Biochemist: The target is a Rid family hydrolase from Providencia: MKKRWRGGIYEQTVQSLVNIEHVLREAGGDLSHVAVLRIYIKDGANSYEEQRDIAKALKEKFGDTPPASSWIIVTGLSLPEWLIEIEAHAVLD

The starting antibody Fv, with heavy (HC) and light (LC) chains each numbered sequentially, is: VH: EVQLEQSGAELMKPGASVKISCKATGYTFTSYDIEWIKQRPGHSLEWIGEIDLSEGDTYYNEKVKGKVTFTADASSNTAYMQLSSLTSEDSAVYYCARAKRLIDYWGQGTTLTVSS VL: DIELTQSPATLSVTPGDSVSLSCRASQSVKIYLHWYQQKSHESPRLLIKYISIRLSGIPSRFSGSGSGTDFTLSINSVETEDFGVYFCQQNYSDVLTFGGGTKLDIK

Structure prediction before any mutation:
């Protein structure tokens, strides 16, 4: 039996952005209202390939000019399977 | 350009076996899984299973256990699906598809007709 | 298995019309919901991955939305090349499943 896939850093980035988008919609906004991102990456999950995967997800969700972002390497996140966590700061009308 | 080229249509009698091939070009064969999907008219698309080409592992939908066998030949970039003990219920178009968790490219399909 | 229920089974429209195709999952699939297009006598083509991400080369008139169990594919101003069958597909579980499809026909 195949083990259920938890998703790599690309999928976790997509999930984080979907969660942010949902919160923004509840407040009457969308991803275009995001001004800045804080991206927290678990140490050991920040290879060149993994950073490229994060960037790919950002481009797919935000388009060619994603908001300014800070990429911060941390020793761990609240659950051991989490590789990334993203905070968004948005400006609504 | 990613291509999956499947073998041609098959007309088979009940009880026979058939082997459908799927030749991959345009990418590193062993970096992706190959999925197999059945499409019958009037029915939903049905996932048959997959072969993990990096590990060689096979995974089958429980509904087809004992009916289907996946193999592959890395030297020819070709995956195979064998169907045994054919019945009219096996008449369908069969697709191979490339996946890394997500199916992104499909073969052209192989039509299998099982009739007496 | 996670069932995906698509509605309607058939949509008959004139080019220029805007349409919405529904896909409902029997349980949450989180972001793991994808859309494929199958034109007559062709194999399926991936249009939209992870709910709303269009693949390269897919026109912007296609958009996806939804969450958890309820998903929508929208086509704004249908073009003649858009006629065909649309399937949703989930890969949240180990057993991949597809919706029954929505046929988009010319009126």
């Amino acid at each position: 039996m195949k083990k259920r896939w938890r998703g790599g850093i690309y999928e976790q980035t997509v999930q984080s952005l979907v969660n942010i988008e949902h919160v923004l919609r509840e407040a009457g906004g969308d991803l275009s209202h995001v001004a800045v991102l804080r991206i927290y990456i678990k140490d050991g999950a920040n290879s060149y390939e993994e950073q490229r995967d994060i960037a790919k997800a950002l481009k797919e969700k935000f388009g060619d000019t994603p908001p300014a972002s800070s990429w911060i390497i941390v020793t761990g996140l609240s659950l051991p399977e989490w590789l990334i966590e993203i905070e968004a700061h948005a400006v609504l009308d | 350009e990613v291509q999956l080229e499947q073998s041609g249509a098959e007309l088979m009698k009940p009880g026979a076996s058939v082997k459908i091939s799927c030749k991959a070009t345009g990418y590193t064969f062993t970096s992706y899984d190959i999925e197999w999907i059945k499409q019958r008219p009037g029915h939903s698309l049905e996932w048959i299973g997959e072969i993990d080409l990096s590990e060689g592992d096979t995974y089958y939908n429980e509904k087809v256990k004992g009916k289907v066998t996946f193999t592959a030949d890395a030297s020819s970039n070709t995956a195979y699906m064998q169907l045994s003990s054919l019945t009219s219920e096996d008449s369908a178009v069969y697709y191979c598809a490339r996946a890394k968790r997500l199916i992104d490219y499909w073969g052209q399909g192989t039509t299998l007709t099982v009739s007496s | 298995d996670i069932e995906l229920t698509q509605s309607p089974a058939t949509l008959s429209v004139t080019p220029g019309d805007s349409v919405s195709l529904s896909c409902r999952a029997s349980q949450s699939v989180k972001i793991y919901l994808h859309w494929y297009q199958q034109k007559s006598h062709e194999s399926p083509r991936l249009l939209i991955k992870y709910i709303s991400i269009r693949l390269s080369g897919i026109p912007s008139r296609f958009s996806g939305s939804g969450s958890g169990t309820d998903f929508t594919l929208s086509i704004n101003s249908v073009e003649t090349e858009d006629f065909g069958v649309y399937f949703c597909q989930q890969n949240y579980s180990d057993v991949l499943t597809f919706g029954g499809g929505t046929k988009l026909d010319i009126k």

Structural biologist: Every structure and outcome here is computed, and none has been confirmed by measurement.

Biochemist: The first step puts aspartate in place of HC Ala99, which has no steady contact, and glutamate in place of LC Lys30, which grazes target Gln15. Which way does that push binding?

Structural biologist: Upward, by prediction, so this becomes the working design. HC Asp99 and HC Glu50 gain salt bridges to target Arg4, and HC Arg101 reaches target Tyr10 and Asp53. LC Glu30 stays peripheral, so charge pairing around Arg4 is a plausible reason, though neither substitution is tested alone.

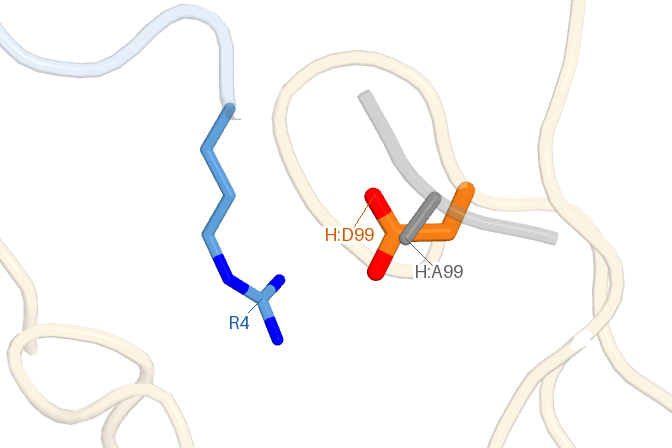
Aspartate (orange) in place of HC Ala99 (gray), with target Arg4 (blue). Each close-up shows one of several predicted models, with close polar atoms joined by dashes; the text counts only contacts that most of the models share.

Biochemist: Would methionine in place of HC Lys100 and arginine in place of LC Tyr50 destabilise the complex? The lysine lies against target Trp5, the tyrosine against target Tyr10, Glu11 and Val14.

Structural biologist: Yes, probably severely. No reliable pose emerges, so I can only suspect that this helical patch needs the aromatic ring.

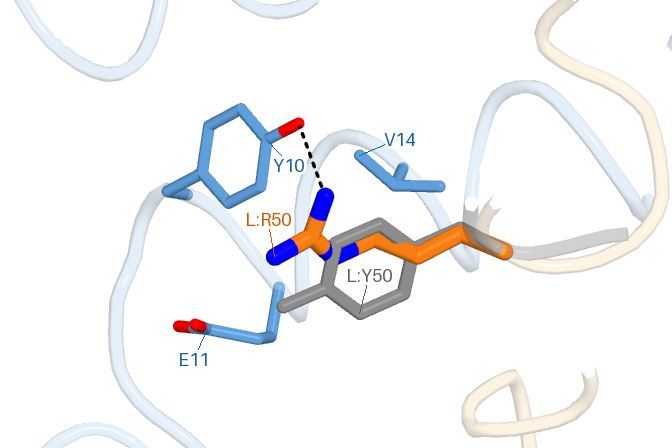
Arginine in place of LC Tyr50, with target Tyr10, Glu11 and Val14.

Biochemist: Should we expect improvement from glutamate in place of HC Ser54, which lacks a steady partner, and tyrosine in place of HC Lys100, beside target Trp5?

Structural biologist: No, expect no meaningful change, and the working design stays. HC Tyr100 still touches Trp5. HC Glu54 pairs with target Arg4 while HC Glu50 and Asp99 release it, apparently just exchanging partners.

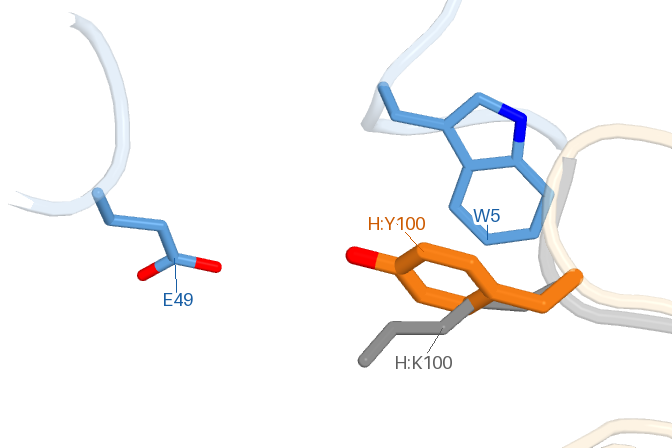
Tyrosine in place of HC Lys100, with target Trp5 and Glu49.

Biochemist: LC Tyr32 touches target Arg6 and Glu11 and hydrogen-bonds to the Gly7 backbone, while LC Asn91's backbone bonds to Arg6. Where does binding go with asparagine in place of Tyr32 and arginine in place of Asn91?

Structural biologist: Downward, in the prediction. LC Asn32 loses contact, LC Arg91 meets target Trp5, and the pose shifts, breaking two salt bridges to target Arg4. Either substitution could be responsible.

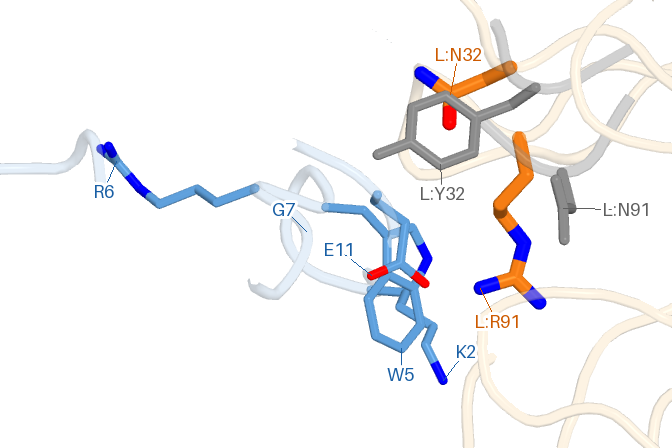
Asparagine and arginine in place of LC Tyr32 and Asn91, with target Trp5, Arg6, Gly7 and Glu11.

Biochemist: Would histidine in place of LC Asn91 and lysine in place of LC Tyr92 destabilise things? Both original backbones bond to target Arg6.

Structural biologist: No, the complex is likely stabilised, and both carry forward. Those bonds persist, LC His91 adds one to target Trp5's backbone, and HC Asp33 pairs with target Lys2. The pair may seat the target's N-terminal loop better.

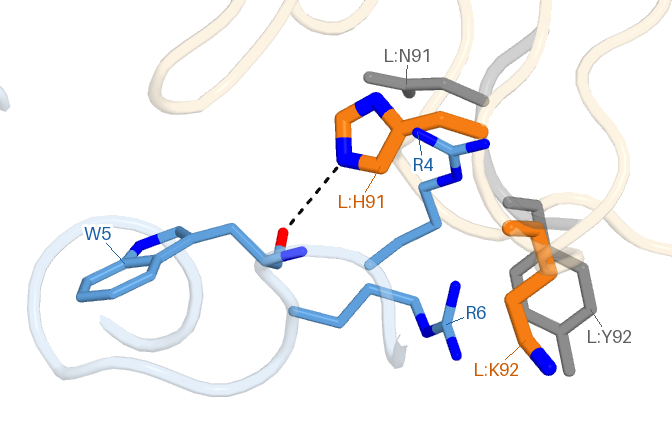
Histidine and lysine in place of LC Asn91 and Tyr92, with target Arg4, Trp5 and Arg6.

Biochemist: Take valine in place of HC Tyr59, which covers target Met1 and Lys2, and arginine in place of LC Ser93, which brushes target Arg4 and Arg6. Should the binder improve?

Structural biologist: No, expect a decline. HC Val59 hardly reaches Lys2, LC Arg93 finds no partner, and bonds to the target's Trp5 and Gly7 backbones disappear. Valine may be too short to support the N-terminus.

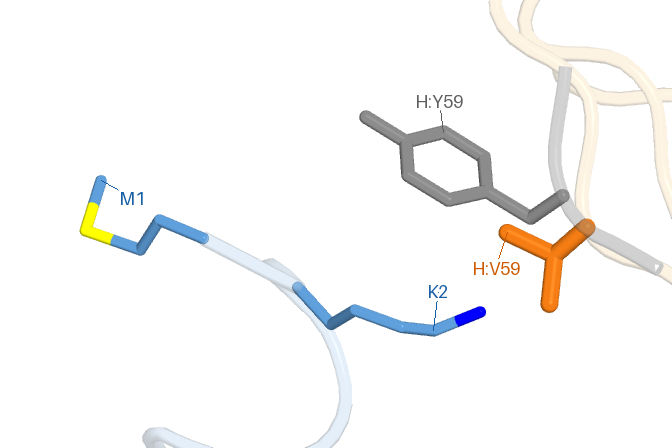
Valine in place of HC Tyr59, with target Met1 and Lys2.

Biochemist: How does binding move with glutamate in place of LC Tyr32, against target Arg6, Gly7 and Glu11, and tyrosine in place of the lightly engaged LC Ser93?

Structural biologist: Sharply downward, as modelled. LC Glu32 touches target Trp5 instead, LC Tyr93 meets target Met1 and Lys3, and two salt bridges to target Lys2 vanish. An acid near Glu11 may be repelled.

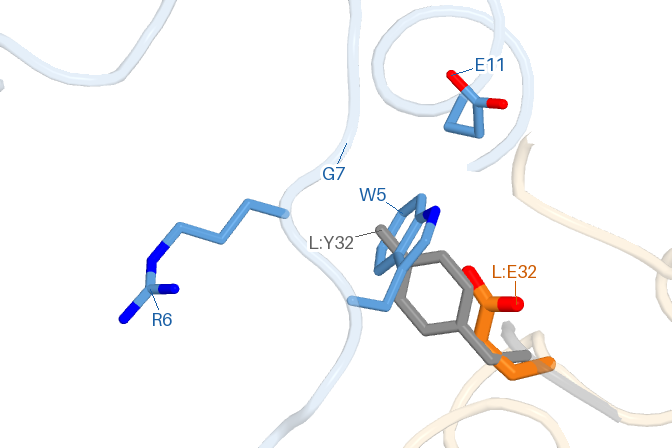
Glutamate in place of LC Tyr32, with target Trp5, Arg6, Gly7 and Glu11.

Biochemist: Consider arginine in place of HC Tyr59, over target Met1 and Lys2, with glutamate in place of LC Ile31, against target Glu11, Val14 and Gln15. Is that destabilising?

Structural biologist: Yes, likely greatly. There is no dependable pose to inspect, but each substitution trades a packing side chain for a charge near a like charge.

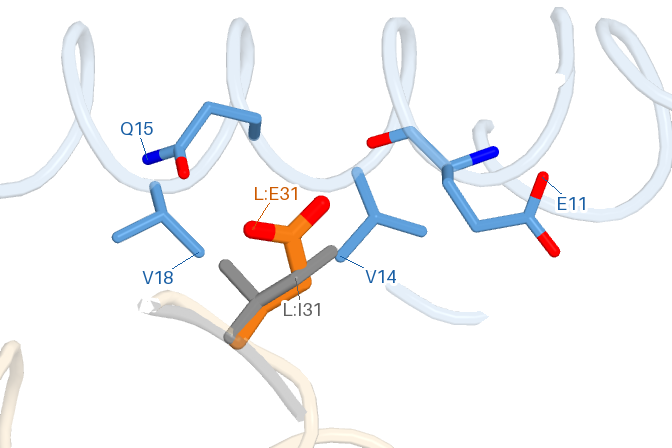
Glutamate in place of LC Ile31, overlaid on the earlier pose, with target Glu11, Val14, Gln15 and Val18.

Biochemist: HC Arg101 rests on target Trp5 and pairs with target Glu11 and Asp53. Should alanine in its place help, alongside tyrosine in place of LC Lys92, whose backbone bonds to target Arg6?

Structural biologist: No, expect a steep decline. HC Ala101 loses contact, and LC His91 and Asp94 lose bonds to the target loop. LC Tyr92 keeps its backbone bond, so I suspect the missing arginine, although its effect isn't isolated.

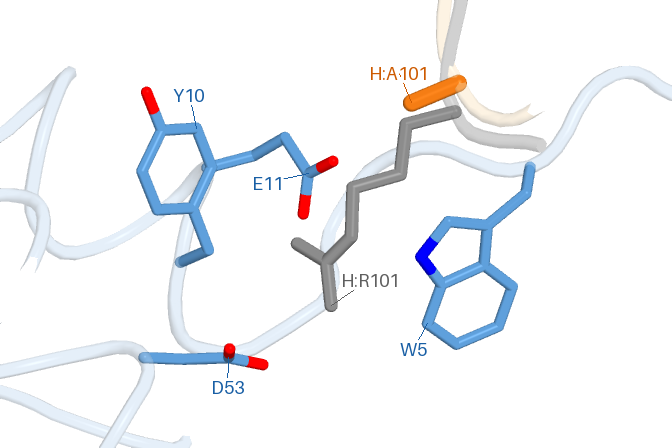
Alanine in place of HC Arg101, with target Trp5, Tyr10, Glu11 and Asp53.

Biochemist: In which direction do tryptophan in place of LC Tyr32 and glutamate in place of LC Leu96 push binding? The tyrosine contacts target Arg6, Gly7 and Glu11, the leucine target Arg4.

Structural biologist: Predicted binding falls. LC Trp32 keeps the packing but loses the Gly7 bond, perhaps for want of tyrosine's hydroxyl. LC Glu96 gains a salt bridge to Arg4, yet two other hydrogen bonds to the loop go.

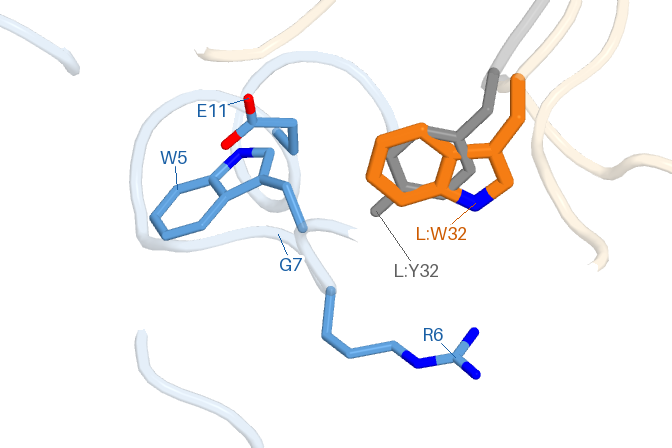
Tryptophan in place of LC Tyr32, with target Trp5, Arg6, Gly7 and Glu11.

Biochemist: Would the complex suffer from glutamate in place of that same LC Tyr32, plus arginine in place of LC Lys49, a framework residue pairing with target Glu60 near target Lys56?

Structural biologist: Yes, it is likely much less stable. No trustworthy pose shows why, though both steps containing LC Glu32 fare badly.

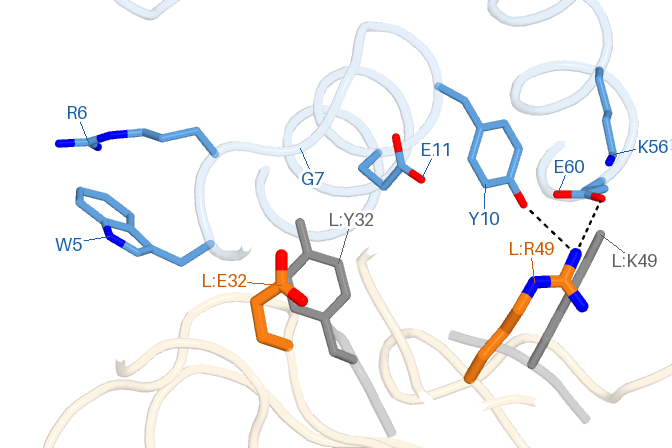
Glutamate and arginine in place of LC Tyr32 and Lys49, with target Arg6, Glu11, Lys56 and Glu60.

Biochemist: Could we gain from asparagine in place of LC Tyr32, on target Arg6 and Glu11, and methionine in place of LC Leu96, on target Arg4?

Structural biologist: No, expect a large loss. Neither new residue holds contact, the pose moves, and LC His91 loses its bonds. Asparagine probably cannot fill the ring's space.

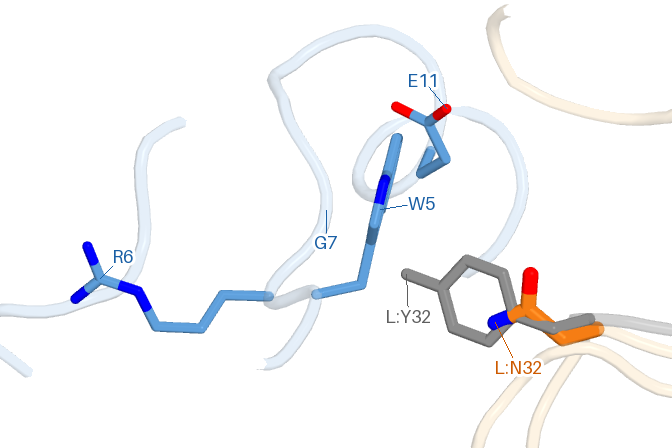
Asparagine in place of LC Tyr32, with target Trp5, Arg6, Gly7 and Glu11.

Biochemist: LC Asp94 touches target Met1, hydrogen-bonds to Arg4 and pairs with Arg6, while LC Glu30 skims target Gln15. Where do serine in place of Asp94 and tyrosine in place of Glu30 send binding?

Structural biologist: Far downward, computationally. LC Tyr30 remains marginal, LC Ser94 disengages, and other contacts with target Lys2, Trp5 and Arg6 go. The aspartate plausibly anchors this basic loop.

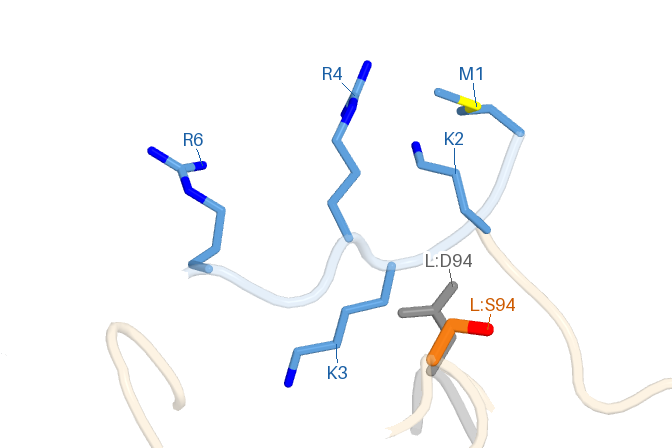
Serine in place of LC Asp94, with target Met1, Arg4 and Arg6.

Biochemist: Would leucine in place of LC Tyr50 and lysine in place of LC Ser52 be destabilising? The tyrosine lies on target Tyr10 and hydrogen-bonds to target Glu11; the serine bonds to target Lys61.

Structural biologist: Yes, likely strongly, and the pose is uncertain. Leucine cannot supply that hydrogen bond, and the new lysine may repel Lys61.

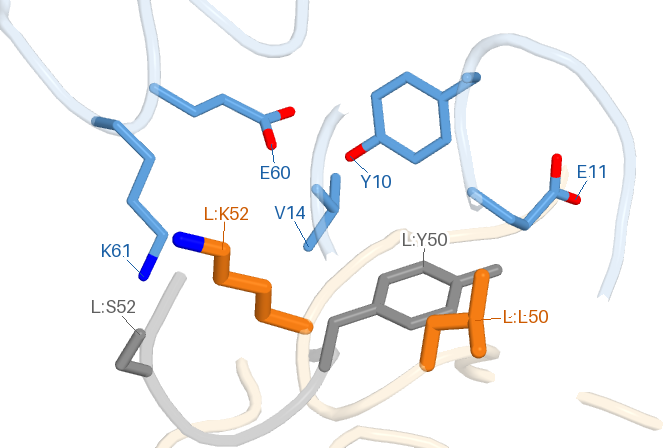
Leucine and lysine in place of LC Tyr50 and Ser52, with target Tyr10, Glu11 and Lys61.

Biochemist: Should the binder improve with glutamine in place of HC Tyr59, on target Met1 and Lys2, and lysine in place of LC Tyr50, on target Tyr10 and Glu11?

Structural biologist: No, expect a major decline, without a credible pose. Lysine could in principle pair with Glu11, but flexible polar side chains seem poor replacements for these rings.

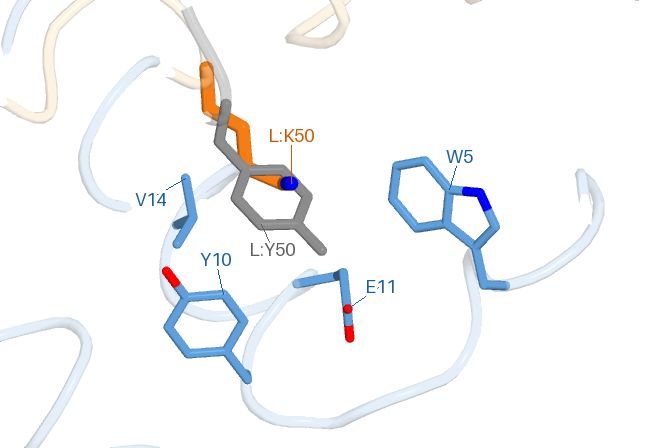
Lysine in place of LC Tyr50, with target Trp5, Tyr10, Glu11 and Val14.

Biochemist: Which way does binding go with asparagine in place of LC Asp94, which holds target Arg4 and Arg6, and serine in place of LC Leu96, against Arg4?

Structural biologist: It is predicted to drop. LC Asn94 only grazes target Lys3, and LC Ser96 has no lasting contact. Lost charge and lost hydrophobic bulk may both matter.

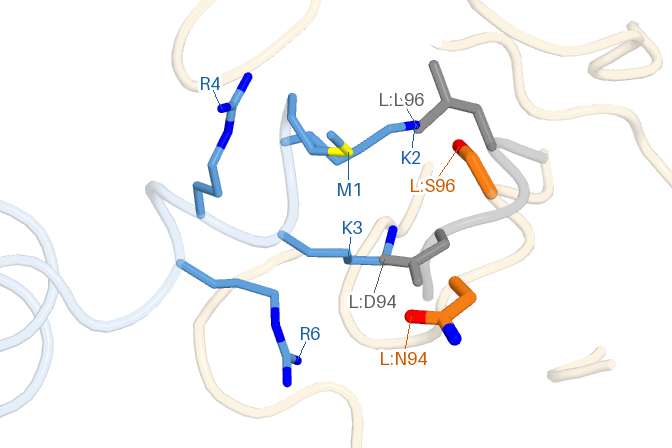
Asparagine and serine in place of LC Asp94 and Leu96, with target Lys3, Arg4 and Arg6.

Biochemist: HC Glu50 forms salt bridges with target Lys2 and Arg4, whereas LC Leu55 has no steady contact. Would tryptophan in place of Glu50 and isoleucine in place of Leu55 destabilise the complex?

Structural biologist: No, it is likely stabilised, and both join the working design. HC Trp50 lies against Arg4, LC His91 gains packing with target Arg6, and LC Ile55 remains unengaged. An aromatic face suits arginine and may outweigh the lost bridges, though the substitutions aren't separated.

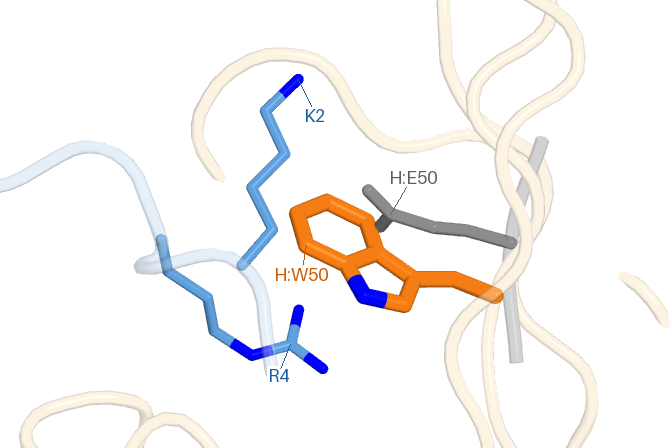
Tryptophan in place of HC Glu50, with target Lys2 and Arg4.

Biochemist: Should we expect gains from glutamate in place of HC Asp52, paired with target Lys2, and tyrosine in place of HC Lys100, now without a steady partner?

Structural biologist: No, expect much the same, so neither is kept. HC Glu52 preserves the salt bridge and HC Tyr100 makes no stable contact, suggesting either acid serves.

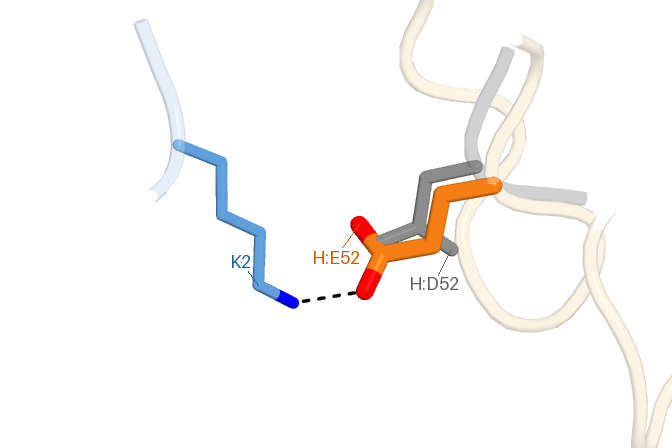
Glutamate in place of HC Asp52, with target Lys2.

Biochemist: Which design is best overall?

Structural biologist: The one carrying HC Trp50 and Asp99 with LC Glu30, Ile55, His91 and Lys92. It is predicted to be far better than the start, with a confidently modelled interface: VH: EVQLEQSGAELMKPGASVKISCKATGYTFTSYDIEWIKQRPGHSLEWIGWIDLSEGDTYYNEKVKGKVTFTADASSNTAYMQLSSLTSEDSAVYYCARDKRLIDYWGQGTTLTVSS VL: DIELTQSPATLSVTPGDSVSLSCRASQSVEIYLHWYQQKSHESPRLLIKYISIRISGIPSRFSGSGSGTDFTLSINSVETEDFGVYFCQQHKSDVLTFGGGTKLDIK

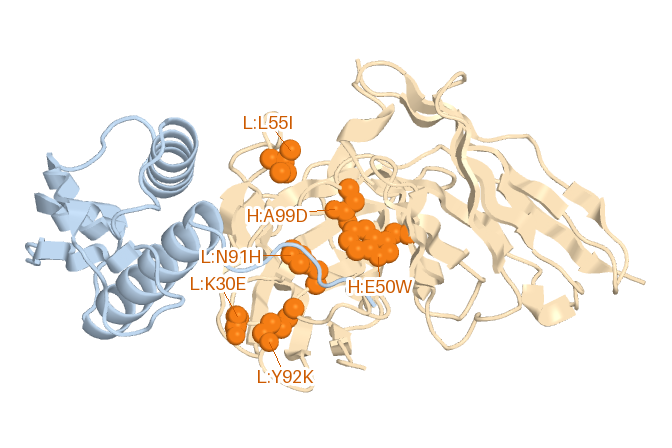
The final complex, with the target pale blue, the binder pale orange and substituted side chains as orange spheres.

Biochemist: So what does this target want?

Structural biologist: The predictions favor acids and broad packing surfaces around its basic N-terminal loop. HC Glu35 and Asp99 pair with target Arg4, which HC Trp47, HC Trp50 and LC Leu96 surround. Target Lys2 takes either acid at HC position 52 and a ring at HC Tyr59, while target Arg6 takes LC Asp94 and backbone bonds from LC positions 91 and 92.

Toward the helices, they favor LC Tyr32 and Tyr50, hydrophobic LC Ile31 and Ile53 against target Val14, and positive HC Arg101 by target Glu11 and Asp53. Because substitutions come in pairs, individual roles remain inferences. Still, the predictions argue against replacing those tyrosines, neutralising LC Asp94 or HC Arg101, adding charges beside like charges, or gaining a salt bridge at the cost of the loop's backbone hydrogen bonds.